The target is a GCN5-like N-acetyltransferase from Pseudomonadota: MNIALESPRQAEVIRLIDELDAYQKPLYPPESHHGIDIDSLSQPNVLFAVVRDQLGTAVGCGAMVLQPEFGEIKRMFVRPANRGGGIAMRLLATLEKEAKARACPRFVLETGVSQPEALALYARAGYAKCGPFGGYADDPLSVFMQKDAA

The starting design is a 64-residue minibinder: SKKEIFRFLMEIWYLLLGNLKDIKEYYESIGNDEGFEKFLEFFKSFAKFVKEFAEKNGFPISSQ

In silico complex, binder last:
Amino acid sequence: MNIALESPRQAEVIRLIDELDAYQKPLYPPESHHGIDIDSLSQPNVLFAVVRDQLGTAVGCGAMVLQPEFGEIKRMFVRPANRGGGIAMRLLATLEKEAKARACPRFVLETGVSQPEALALYARAGYAKCGPFGGYADDPLSVFMQKDAA
Amino acid sequence: SKKEIFRFLMEIWYLLLGNLKDIKEYYESIGNDEGFEKFLEFFKSFAKFVKEFAEKNGFPISSQ
């Protein structure tokens, strides 16, 4: 598995994001959908990483959206057939390393209450629950987590 | 207005962020790691100032 920063504007990557959206949209009402579109993922402050298998096929992705206060982790996804072996943890570590290199002081994320695997992953990575950040409202279907970059 | 100042501060922050890699590579090419360290220290301080300005004046820094 290879993990590197890439443009999200690839047909393969767009299909991965569509898979993630198809999974998440039924779990929550529309007002709880906090997704980010391809144009937003293509902005200069967004670090977008792709996981590729030995054949070069995109099998996972994730983003770190940089702001002066924090970097927000978004669009974390690994296809079910490729889960295990610490791939999601390595993807997260890659995004954190790249954000730290750009003076990011703190990492934050929002995930749904019905995402126990994601909650466990971030807890293992040293994230702790927190209140809403940025423009997020307090949403009972959302869990917010943070981790200091240093 | 303070909103216009905030927007301008964010534009500066985006500009600095987008050039960090090139600035680092320049300092490495001339063997001046201290120069980049000072620049990065300034960038960190500027980001903190922008964050504090936003908080003080009630401007949310939105996620994308």

The site centers on target L66, Q67, P68 and E69, flanked by N45 and by R102 and A103 on a helix. Binder M10, W13, A47, V50 and I61 gather around target P68, while binder L17, L20, F43 and K44 meet the helix. All structures and binding effects here are computed, not measured, and may be mistaken. Each step mutates the baseline, the best design so far.

## Step 1: Y14T and Q64A

According to the structural model, Y14T with Q64A leaves binding about the same. In the binder's first helix, Y14 rests against target N45, whereas the smaller threonine only grazes target P44. Binder position 64, at the tail's end, makes no lasting contact either way. The starting design stays.

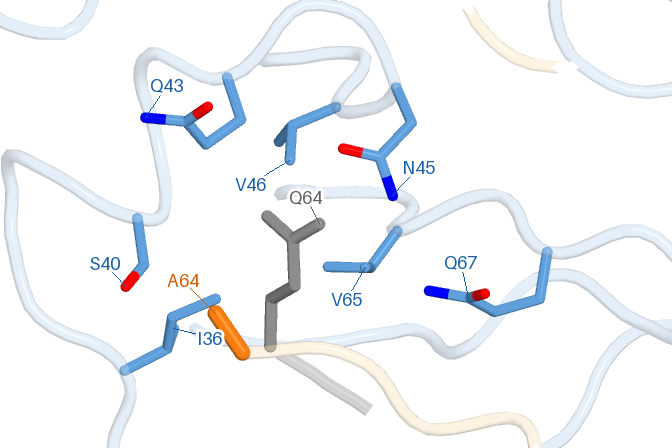
Q64A, with the old side chain in gray, the new in orange, and target residues including Q43, N45 and Q67 in blue. In every panel, a dashed line is a polar contact in that particular model; the text goes by what most predictions agree on, which may be fewer bonds.

## Step 2: W13L and L20D

With W13L and L20D, binding is expected to fall far below the baseline. Binder W13 spans target N45, L66, Q67 and P68, and binder L20 leans on target R102. The variant cannot be placed reliably. Losing the broad ring or charging a hydrophobic position could each be responsible.

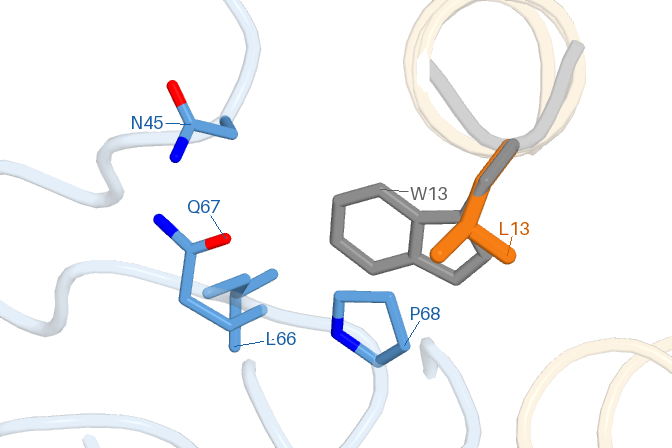
W13L, overlaid on the baseline pose, with target N45, L66, Q67 and P68.

## Step 3: A47R and K51I

The A47R and K51I variant seems, in the model, to bind about as strongly as the baseline. On the second helix, R47 keeps alanine's contact with target P68, reaches P105 and hydrogen-bonds to the A103 backbone. Binder I51 covers target P68 as well as E69, lysine's partner. Binder Y14 gains a hydrogen bond, but L17, V50 and I61 lose packing, perhaps cancelling the gains. Neither mutation is kept.

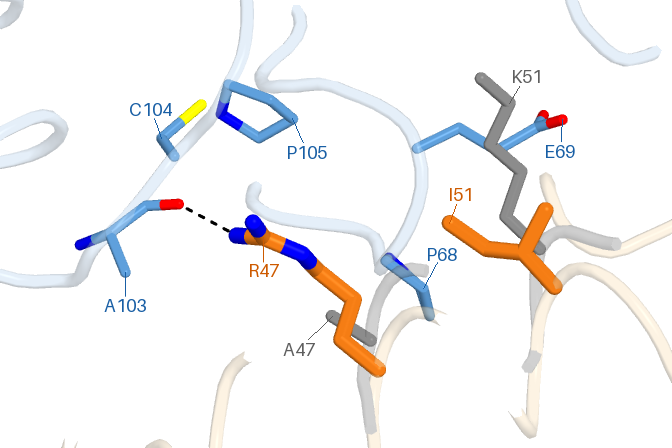
A47R and K51I beside target P68, E69, A103 and P105.

## Step 4: Y14R and A47G

The complex carrying Y14R and A47G is predicted to be about as tight as the baseline, which stays. Binder R14 lets go of target N45, and binder G47 merely brushes target P68. Neither original contact appears essential here.

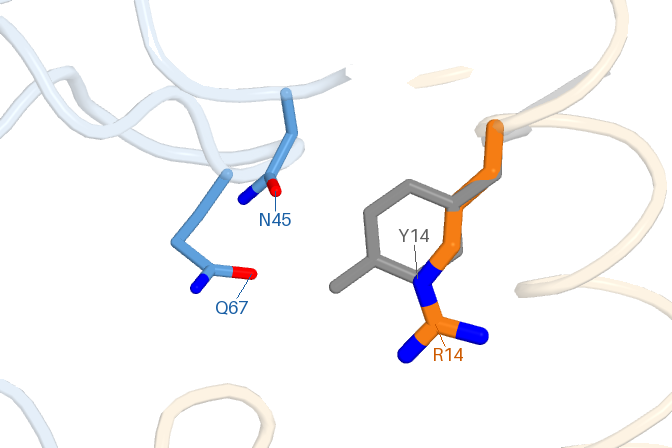
Y14R near target N45 and Q67.

## Step 5: F43Y and E55K

Incorporating F43Y and E55K is predicted to reduce affinity sharply. Binder F43 sits against target A103, and binder E55 lies near the like-charged target E69. Lysine should ease that repulsion, yet no dependable binding position emerges. Burying tyrosine's hydroxyl may be costly, though the pair leaves the cause open.

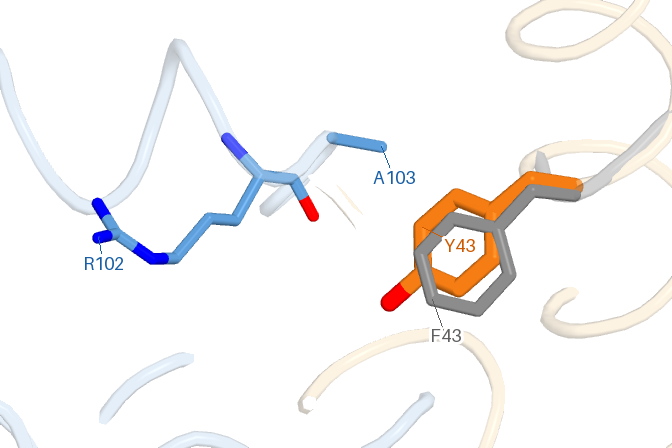
F43Y, overlaid on the baseline pose, with target R102 and A103.

## Step 6: M10F and I61Y

Think of M10F with I61Y as a predicted downgrade to binding. Binder M10 touches target P68, and I61, in the binder's tail, touches target Q67 and P68. The variant's placement is uncertain, but rigid rings may crowd this patch.

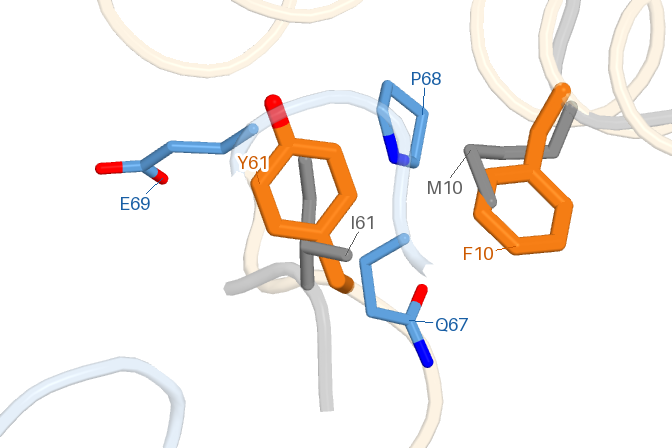
I61Y and M10F around target Q67, P68 and E69.

## Step 7: L40M and K51I

According to the model, L40M with K51I increases binding. Binder I51 again extends from target E69 onto P68, whose nonpolar ring plausibly suits isoleucine better than lysine. Binder M40 skims target A101, R102 and A103, where leucine skims only A103. Elsewhere, binder Y14 gains a hydrogen bond to target Q67, while binder V50 eases off target P68. Either mutation could supply the gain, and both enter the baseline.

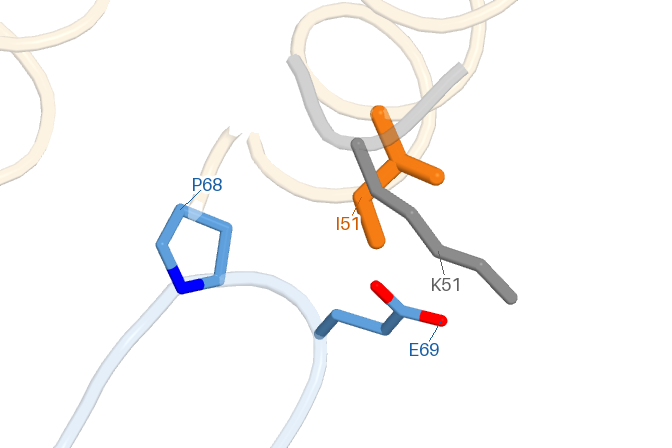
K51I beside target P68 and E69.

## Step 8: Y14N and V50F

Once Y14N and V50F are added, binding is expected to drop steeply. Binder N14 loses tyrosine's packing against target N45 and its hydrogen bond to Q67. Binder F50 presses onto target P68, which valine hardly reaches, and binder M10 loses its place there. Since earlier changes at 14 are tolerated, crowding by F50 is a reasonable suspect, although Y14 may matter more with its new bond.

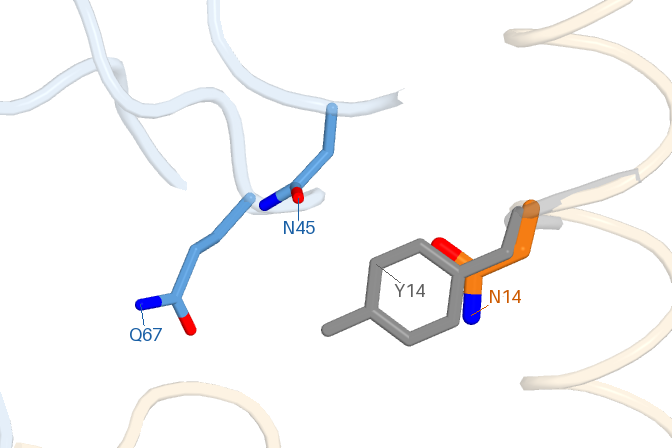
Y14N near target N45 and Q67.

## Step 9: G18A and L20I

The G18A and L20I variant appears in the prediction to bind more strongly than the baseline. Binder A18 adds a faint touch on target P44, and binder I20 meets target R102 as leucine does. These contacts explain little, though replacing glycine with alanine may steady the first helix. Both mutations carry forward.

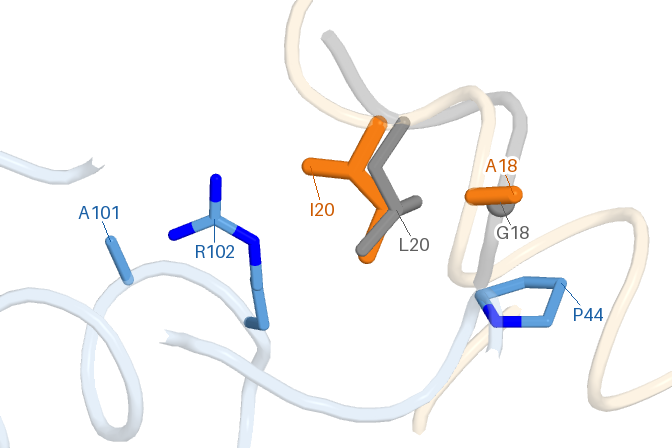
L20I and G18A with target P44, A101 and R102.

## Step 10: A18W and K44M

The modelled complex with A18W and K44M is far less tight than the baseline. Binder W18 lies more fully against target P44, and binder M44 retains lysine's contact with target A103. The contacts do not explain the loss; tryptophan's bulk or the missing charge might.

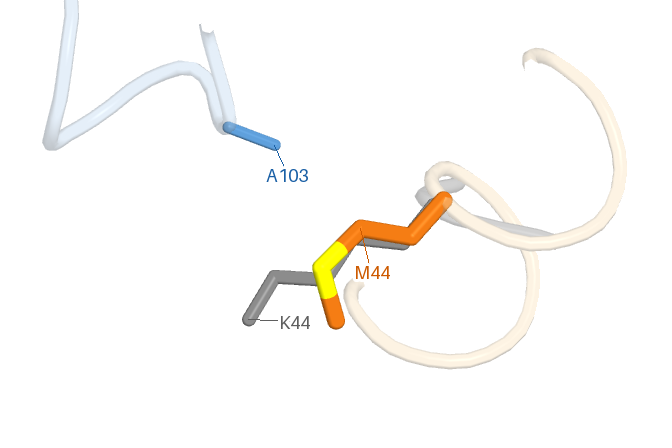
K44M beside target A103.

## Step 11: L17Y and S62Y

Incorporating L17Y and S62Y is expected to cut affinity greatly. Binder L17 nestles among target N45, L66 and R102, while binder S62 grazes target G134 and G135. The variant finds no convincing placement, possibly because one or both spots lack room for tyrosine.

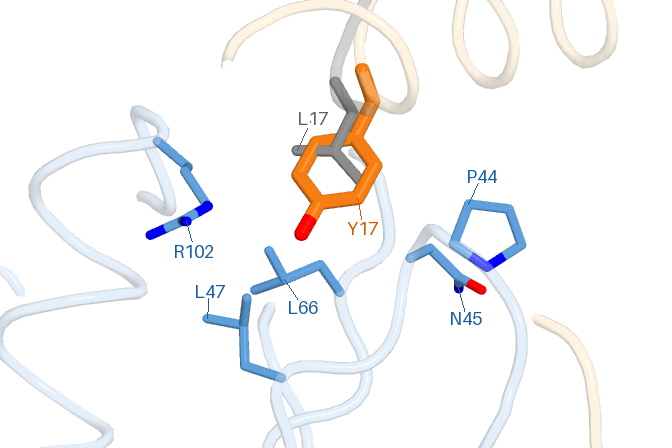
L17Y among target P44, N45, L66 and R102.

## Step 12: I51F and S62T

Count I51F with S62T as a downgrade to computed binding. Binder F51 keeps target E69 but loses P68. Binder T62 settles onto target G135 and makes a backbone hydrogen bond to target Q67, while binder Y14 loses its own bond there. Binder A47, V50 and I61 gain packing, but apparently too little to offset the losses.

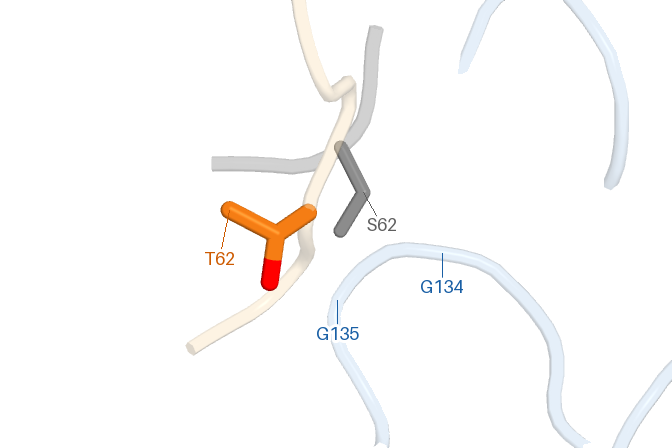
S62T beside target G134 and G135.

## Step 13: L17V and P60N

According to the model, L17V with P60N strengthens binding. The shorter binder V17 keeps target N45 but gives up L66 and R102, and neighboring binder A18 now rests on target P44. Binder N60 packs against target G134 and hydrogen-bonds to its backbone, where proline has no stable contact. A better anchored tail, a better seated helix, or both may explain it. Both mutations join the baseline.

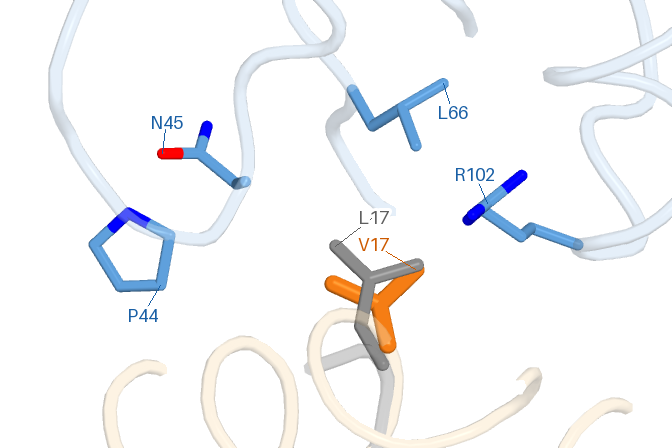
L17V among target P44, N45, L66 and R102.

## Step 14: K44F and S63N

With K44F and S63N, binding is expected to decrease markedly. In the baseline, binder K44 lies against target A103 and binder S63 has no regular partner. The variant's pose is unresolved. Together with step 10, this suggests that binder position 44 dislikes hydrophobic replacements, though neither step isolates it.

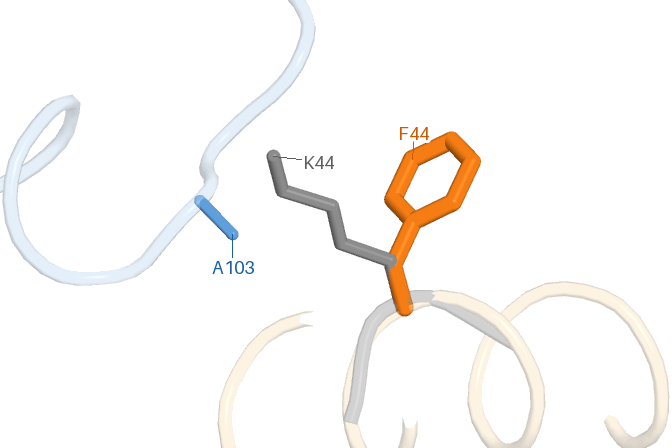
K44F, overlaid on the baseline pose, with target A103.

## Step 15: I51R and I61M

The I51R and I61M variant seems, as modelled, to bind less strongly than the baseline. Binder R51 retains target P68 and E69 and hydrogen-bonds to the P68 backbone, while binder S62 bonds to the target G135 backbone. However, binder M61 only brushes target Q67 and E69, where isoleucine fits against both and P68. Lost packing may outweigh the new bonds.

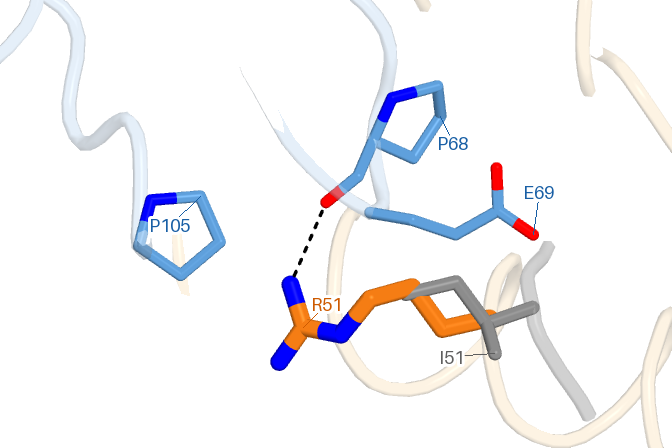
I51R beside target P68, E69 and P105.

## Step 16: I23T and A47R

The complex with I23T and A47R is predicted to be looser than the baseline. Binder R47 firms up alanine's light touch on target P68 and again bonds to the A103 backbone, but binder K44 loses its contact with target A103. Binder position 23 has no consistent target contact either way, so any cost of threonine may come through the binder's fold.

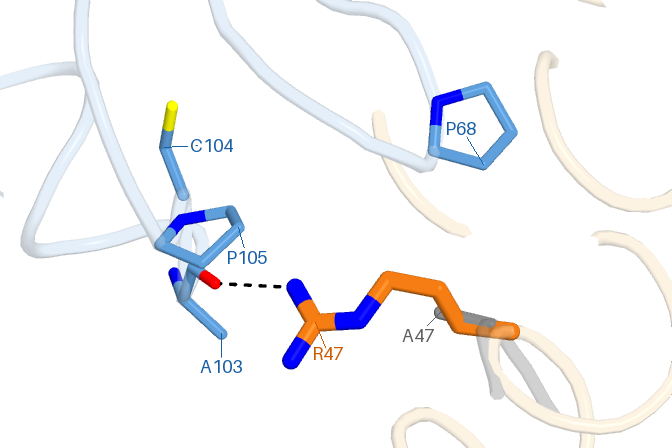
A47R with target P68, A103, C104 and P105.

## The resulting design

The best design comes from step 13: SKKEIFRFLMEIWYLLVANIKDIKEYYESIGNDEGFEKFMEFFKSFAKFVIEFAEKNGFNISSQ

It carries L17V, G18A, L20I, L40M, K51I and P60N. It is predicted to bind far better than the start, with a confidently modelled interface.

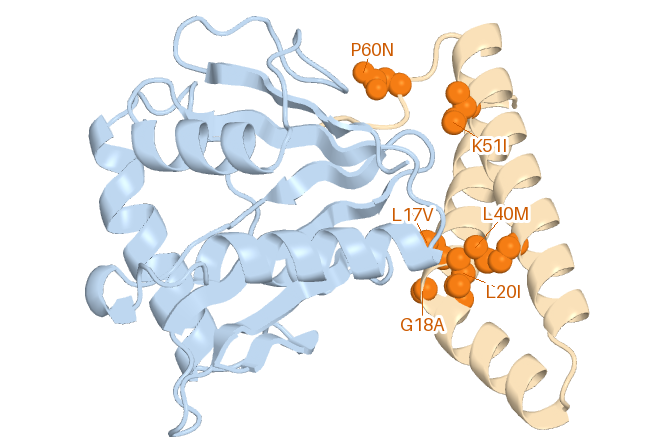
The final complex, with the target in pale blue, the binder in pale orange, and side chains that differ from the start as orange spheres.

## What this target wants

The predictions favor a close, nonpolar fit around target P68, supplied by binder M10, W13, I51 and I61. That means a broad ring at 13 and branched aliphatic side chains at 51 and 61. On the first helix, they favor compact V17 and A18 against target N45 and P44, binder Y14 hydrogen-bonding to target Q67, and hydrophobic binder I20 against target R102. Binder F43 and K44 cover target A103. The tail suits polar side chains, with binder N60 bonding to the target G134 backbone and binder Q64 to target Y136.

Because mutations come in pairs, the warnings for single positions are inferences. The predictions disfavor variants that shrink binder W13, charge position 20, add a hydroxyl at 43 or make 44 hydrophobic. Every variant with a new aromatic ring, at 10, 17, 18, 44, 50, 51, 61 or 62, fares worse. Extra hydrogen bonds also appear to be a poor trade when they cost established packing on target P68 or A103.